# Design review: an antibody Fv against a K Homology domain-containing protein

The target was a K Homology domain-containing protein from Mesangiospermae: MYRGSQPAIITSTTVEVVVPRSLVPIIHGEDGACLKQIRQFSDAKITITEPKPGSAETVIIISGTPEQTHAAQSLIQAFVMSERESA

The starting Fv, numbered sequentially along each chain: VH: QVQLQQSAAELARPGASVKMSCKASGYTFENYILHWVKQRPGQGLEWIGYIFLLLGKIEYNQNFKDKTTLTADKSSSTAYMQLNSLTSEDSAVYYCARDKKVLPMGYWGQGTLVTVSA VL: DIVLTQSPASLAVSLGQRATISCRASESPPEDVLSILNWFQQTPGQPPKLLIYGASKLASGVPARFSGSGSGTDFSLNIHPMEEDDTAMYFCQQETVYTATFGGGTKLEIK

All structures and binding effects here were predicted by a model, and experiments might show something different.

## Heavy-chain CDR-H2 and light-chain CDR-L1

With heavy-chain L55K, the target was predicted to be held far more weakly. Leu55 had rested against target Phe41, Ala71 and Leu75, and the mutant could not be placed reliably. Burying a charge in that hydrophobic patch was probably costly. The starting design remained the parent, the best design so far.

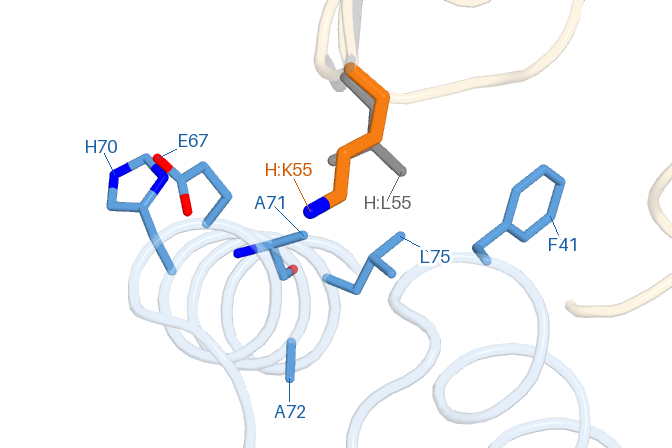
Heavy-chain L55K overlaid on the parent's pose near target Phe41, Ala71 and Leu75, with the old side chain gray, the new one orange and target residues blue. Each close-up shows one of several predicted models, with close polar atoms joined by dashes; the discussion ignores those that don't recur across predictions.

Heavy-chain L55F and light-chain L34Q were evaluated together, and the computed verdict was strongly unfavorable. Light-chain Leu34 had lain against target Lys36 and Gln37, with a backbone hydrogen bond to Gln40. No dependable complex emerged, so crowding by phenylalanine could not be separated from the added polarity of glutamine.

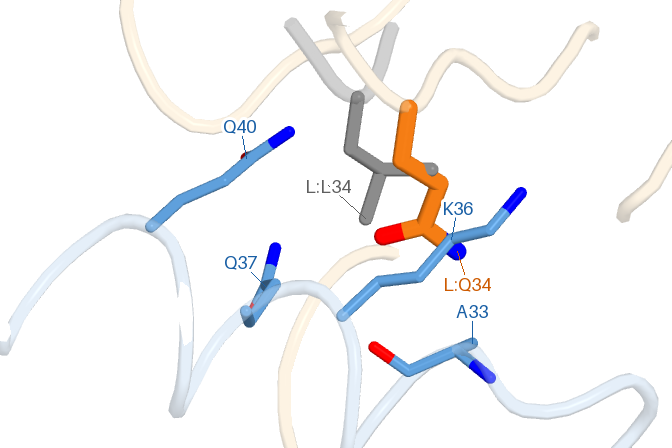
Light-chain L34Q beside target Lys36, Gln37 and Gln40.

Relative to the parent, heavy-chain Y50V made the modelled interaction much weaker. Tyr50 had only grazed target Phe41, and the mutant's placement was uncertain. That slight contact did not explain the loss, although the ring may have supported neighboring binder residues.

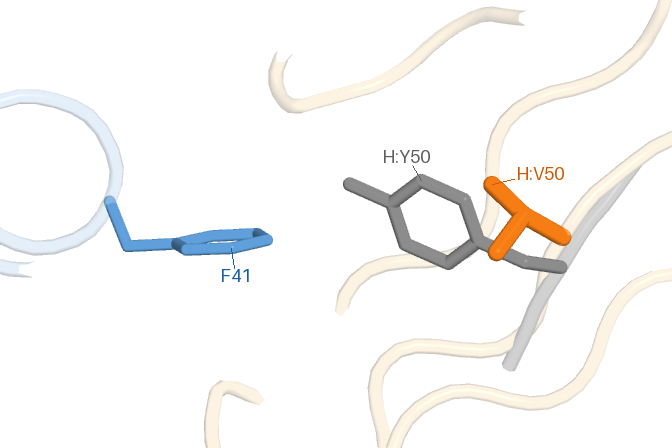
Heavy-chain Y50V overlaid on the parent's pose near target Phe41.

## The heavy-chain loops and the target's helices

Benchmarked against the parent, the mutant with heavy-chain Y32H and L103F ranked higher for predicted binding. Tyr32 had touched target Ser82 and hydrogen-bonded to Glu85, whereas His32 hydrogen-bonded to Ser82. Phe103 lay against target Gln37, which leucine had scarcely reached, and heavy-chain Thr28 gained contact with target Met81. Either the new hydrogen bond or the broader ring could have helped, and both substitutions were carried forward.

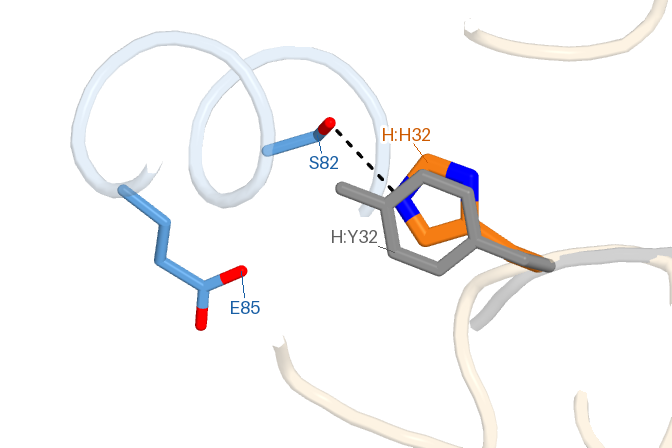
Heavy-chain Y32H beside target Ser82 and Glu85.

The expected consequence of heavy-chain L54S with L55I was greatly weakened binding. Ile55 kept leucine's partners, but Ser54 only brushed target Ser74, where Leu54 had covered both Ser74 and Leu75. Light-chain Lys57 also lost its salt bridge to target Asp31. Reduced hydrophobic cover at position 54 was a plausible cause, though it was not isolated.

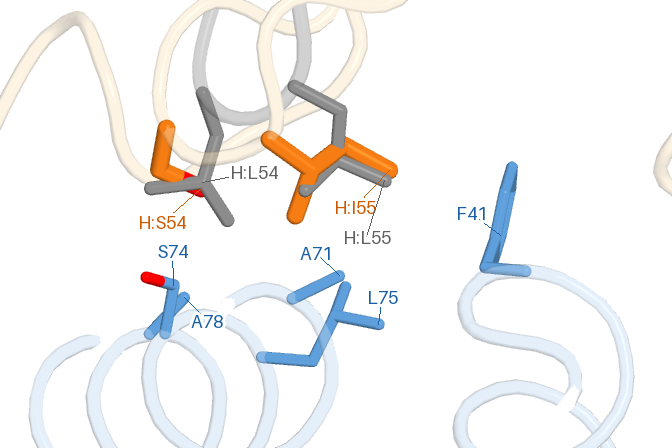
Heavy-chain L54S and L55I near target Phe41, Ala71, Ser74 and Leu75.

Heavy-chain Y27H with N31Y yielded a binder predicted to grip far less firmly than the parent. Tyr31 kept the contact with target Ala78 and added Met81. However, His27 gave up a faint contact with target Glu85, and heavy-chain Thr28 lost its backbone hydrogen bond to that residue, suggesting that the loop had shifted.

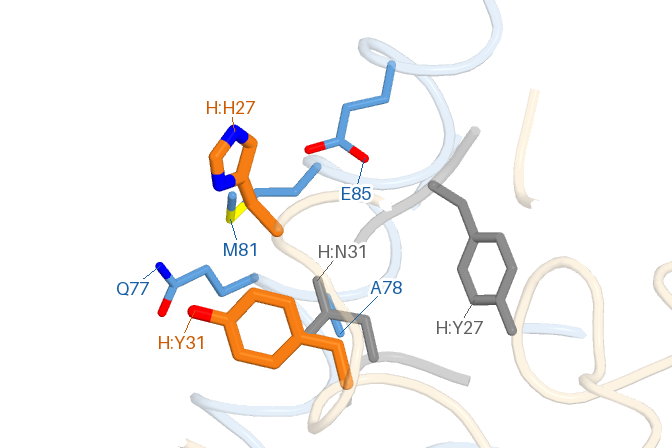
Heavy-chain Y27H and N31Y near target Ala78, Met81 and Glu85.

Had heavy-chain H32P and light-chain L34K been adopted, the modelled hold on the target would have been much weaker. The mutant had no trustworthy bound structure. Proline could not reproduce the hydrogen bond from His32 to target Ser82, and lysine put a positive charge where leucine had met target Lys36, so either might have been responsible.

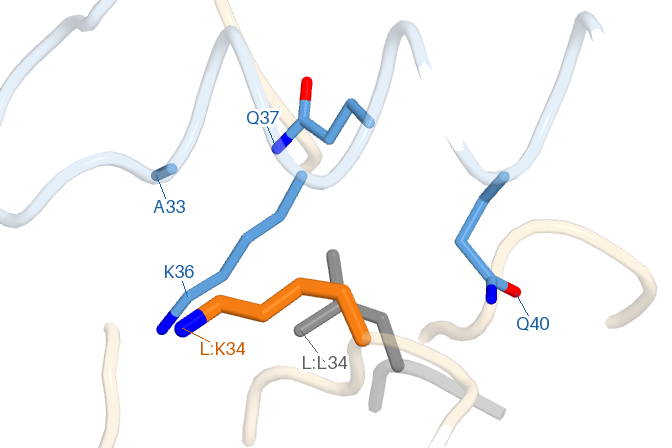
Light-chain L34K overlaid on the parent's pose near target Lys36, Gln37 and Gln40.

## Around target Phe41, Leu75 and Ala78

Heavy-chain F52L and L54F were assessed as a pair, and the prediction was strongly unfavorable. Phe52 had spanned target Phe41 and Leu75, with Leu54 also meeting Leu75. The mutant's position was unresolved, but the result suggested that the ring and the branched chain could not trade places.

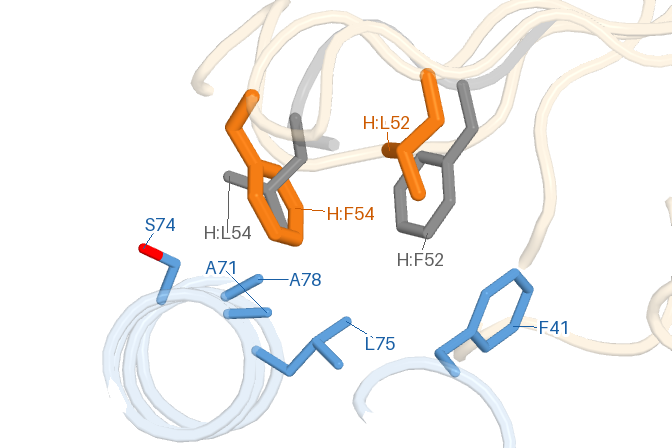
Heavy-chain F52L and L54F near target Phe41, Ser74 and Leu75.

Compared with the parent, heavy-chain F52M with F103I made the computed interaction far weaker. Met52 reached target Phe41 but no longer Leu75, Ile103 lost target Gln37, and heavy-chain His32 lost its hydrogen bond to target Ser82. Both substitutions removed flat rings, probably reducing the surface buried.

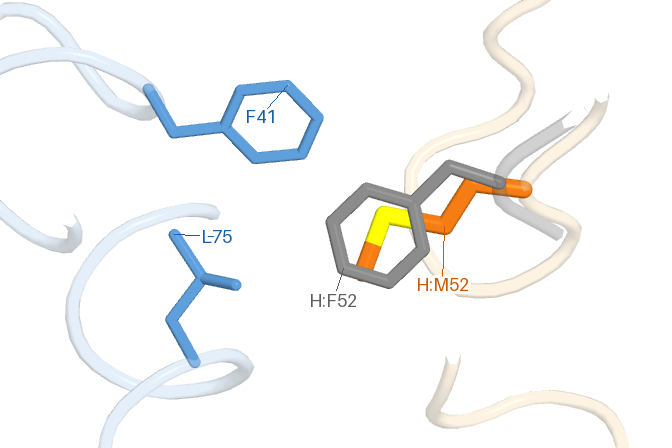
Heavy-chain F52M beside target Phe41 and Leu75.

Set against the parent, the heavy-chain N31V mutant ranked far lower for predicted binding. Valine met target Ala78 just as asparagine had, so the contacts offered no explanation. The loop may have needed a polar amide or tolerated β-branching poorly.

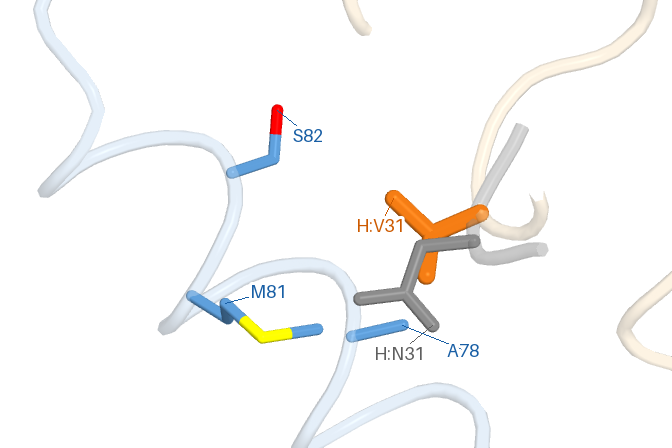
Heavy-chain N31V near target Ala78, Met81 and Ser82.

The modelled consequence of heavy-chain F52L alone was sharply weakened binding. Leucine only skimmed target Phe41 and lost Leu75. Hydrophobicity was apparently insufficient here without the reach and shape of phenylalanine.

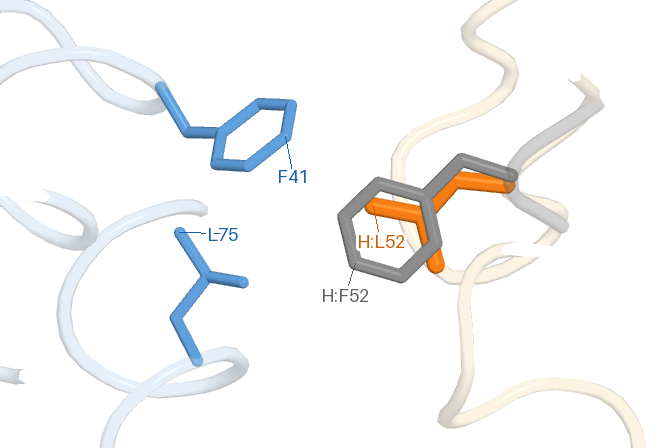
Heavy-chain F52L beside target Phe41 and Leu75.

Heavy-chain H32K with Y50K produced a binder expected to grip much less firmly. In the parent, His32 hydrogen-bonded to target Ser82 and Tyr50 leaned on target Phe41, while the mutant found no convincing placement. Lysine probably suited the nonpolar Phe41 surface poorly, although neither substitution was tested alone.

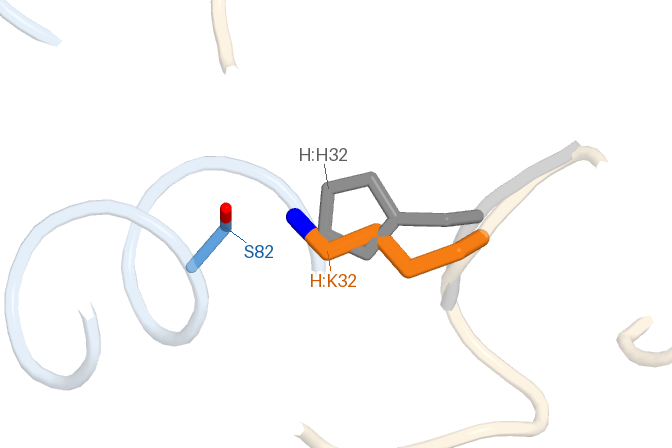
Heavy-chain H32K overlaid on the parent's pose near target Ser82.

With heavy-chain F52H and V102I, the target was predicted to be held far more loosely. Val102 had nestled among target Gln37, Phe41 and Phe79, and the new contacts could not be established. A more polar ring at position 52 or an extra methyl group at 102 could each have spoiled the fit.

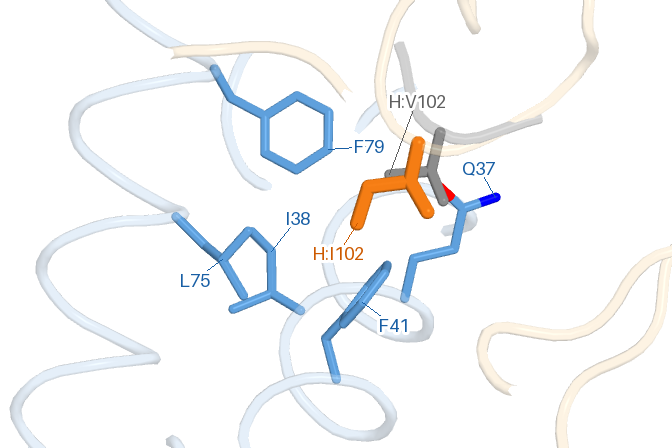
Heavy-chain V102I among target Gln37, Phe41 and Phe79.

Heavy-chain I33P was evaluated, and the computed effect on binding was favorable. Proline made only glancing contact with target Phe41, against which isoleucine had sat, and heavy-chain His32 lost its hydrogen bond to target Ser82. These contacts did not explain the gain, but proline may have stiffened the loop in a useful shape. This mutant became the parent.

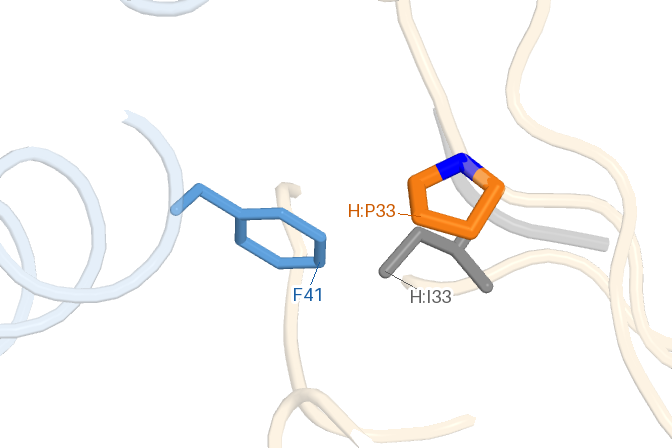
Heavy-chain I33P beside target Phe41.

Relative to that parent, heavy-chain N31D with P33D made the predicted interaction much weaker. Asn31 had touched target Ala78 and Pro33 had bordered target Phe41, but no reliable arrangement emerged for the mutant. Stripping water from carboxylates beside these nonpolar residues was a likely penalty.

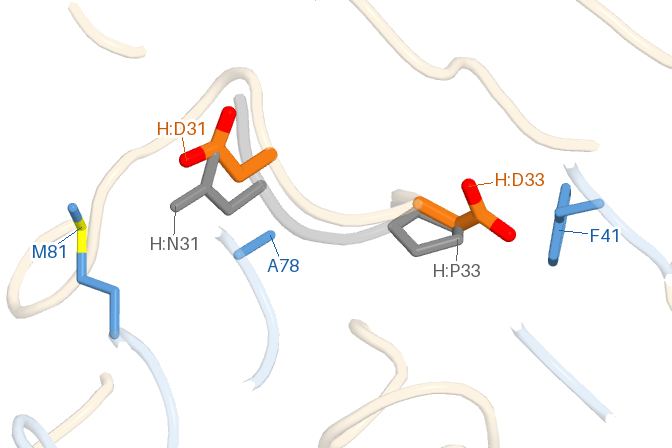
Heavy-chain N31D and P33D overlaid on the parent's pose near target Phe41, Ala78 and Met81.

## The light-chain edge

Benchmarked against the parent, the mutant with light-chain Y53L and Y98K ranked higher for modelled binding. Framework Tyr53 had hydrogen-bonded to target Glu30, and Tyr98 in CDR-L3 had brushed target Gln40. Neither replacement made a lasting contact. Light-chain Lys57 also lost its packing against target Glu30 and its salt bridge to Asp31. These losses left the improvement unexplained, and both substitutions were carried forward.

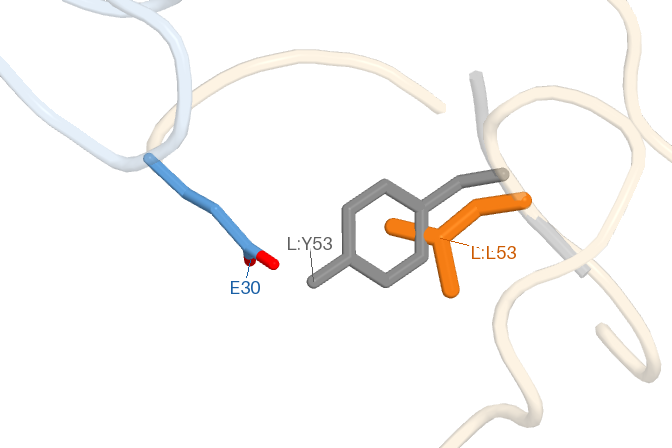
Light-chain Y53L near target Glu30.

## Heavy-chain CDR-H3 and the target's C-terminal end

The predicted consequence of heavy-chain Y27F with F103Y was greatly weakened binding. Position 27 still grazed target Glu85, and position 103 still lay against target Gln37. One hydroxyl had been removed and another added, and the contacts did not reveal which mattered.

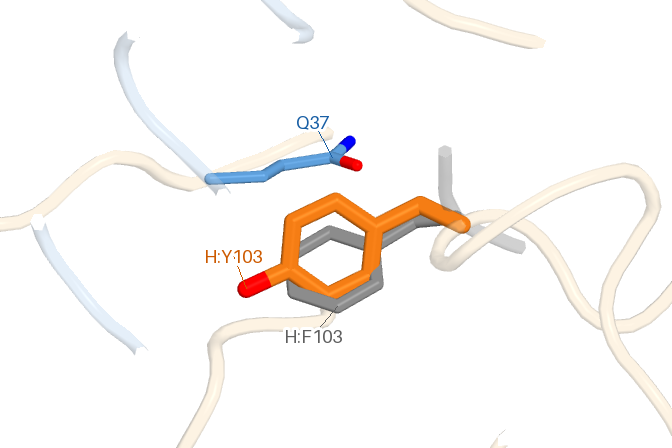
Heavy-chain F103Y beside target Gln37.

Heavy-chain K100H yielded a binder computed to grip far less firmly than the parent. Lys100 had made no persistent target contact, whereas histidine lightly touched Ser82 and Ala87. Heavy-chain His32 gained a hydrogen bond to target Glu85, and heavy-chain Tyr107 met target Ala87 and hydrogen-bonded to its backbone. Meanwhile, heavy-chain Thr28 lost target Met81, and heavy-chain Val102 lost target Ala33 and Cys34. The new contacts at the terminus apparently did not repay the lost packing.

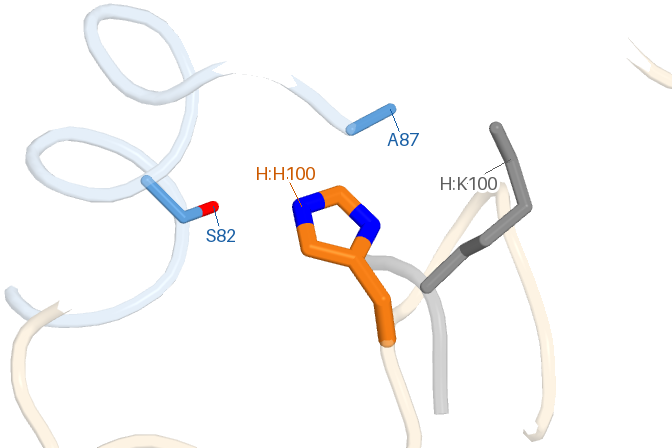
Heavy-chain K100H near target Ser82 and Ala87.

## The whole interface

The best design carried heavy-chain Y32H, I33P and L103F with light-chain Y53L and Y98K. It was predicted to bind far better than the starting Fv, and its interface was modelled with confidence.

Its sequence: VH: QVQLQQSAAELARPGASVKMSCKASGYTFENHPLHWVKQRPGQGLEWIGYIFLLLGKIEYNQNFKDKTTLTADKSSSTAYMQLNSLTSEDSAVYYCARDKKVFPMGYWGQGTLVTVSA VL: DIVLTQSPASLAVSLGQRATISCRASESPPEDVLSILNWFQQTPGQPPKLLILGASKLASGVPARFSGSGSGTDFSLNIHPMEEDDTAMYFCQQETVKTATFGGGTKLEIK

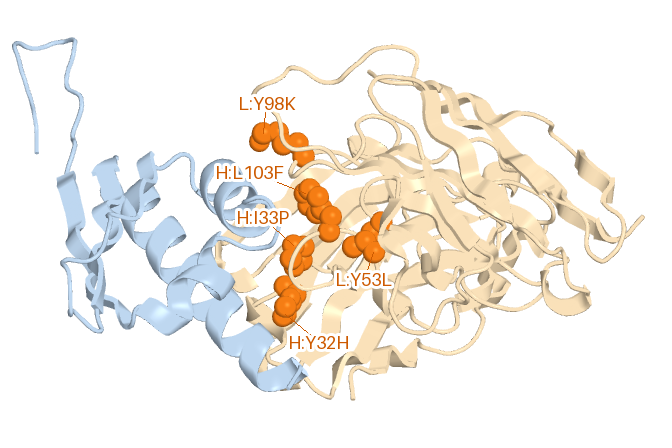
The final complex, with the target pale blue, the binder pale orange and side chains that differ from the start as orange spheres.

The predictions favored a hydrophobic core of heavy-chain Phe52, Leu54 and Leu55 over target Phe41, Ala71, Ser74 and Leu75. Single substitutions supported keeping heavy-chain Phe52, Tyr50, Asn31 and Lys100, and choosing proline at position 33, although several of these made little direct contact.

Around that core, the favored design placed compact heavy-chain Val102 against target Ala33, Cys34 and Phe79, and aromatic heavy-chain Phe103 against target Gln37. Nonpolar light-chain Leu34 and Val97 met target Gln40, which also formed backbone hydrogen bonds with light-chain Asp32 and Leu34. Heavy-chain Thr28 hydrogen-bonded to target Glu85, while heavy-chain Lys101 and light-chain Lys57 formed salt bridges with target Glu83 and Glu30, respectively. None of these binder positions was varied alone.

The predictions argued against putting charges on the Phe41 patch, shrinking its aromatic partners, or trading established packing for hydrogen bonds at the target's terminus.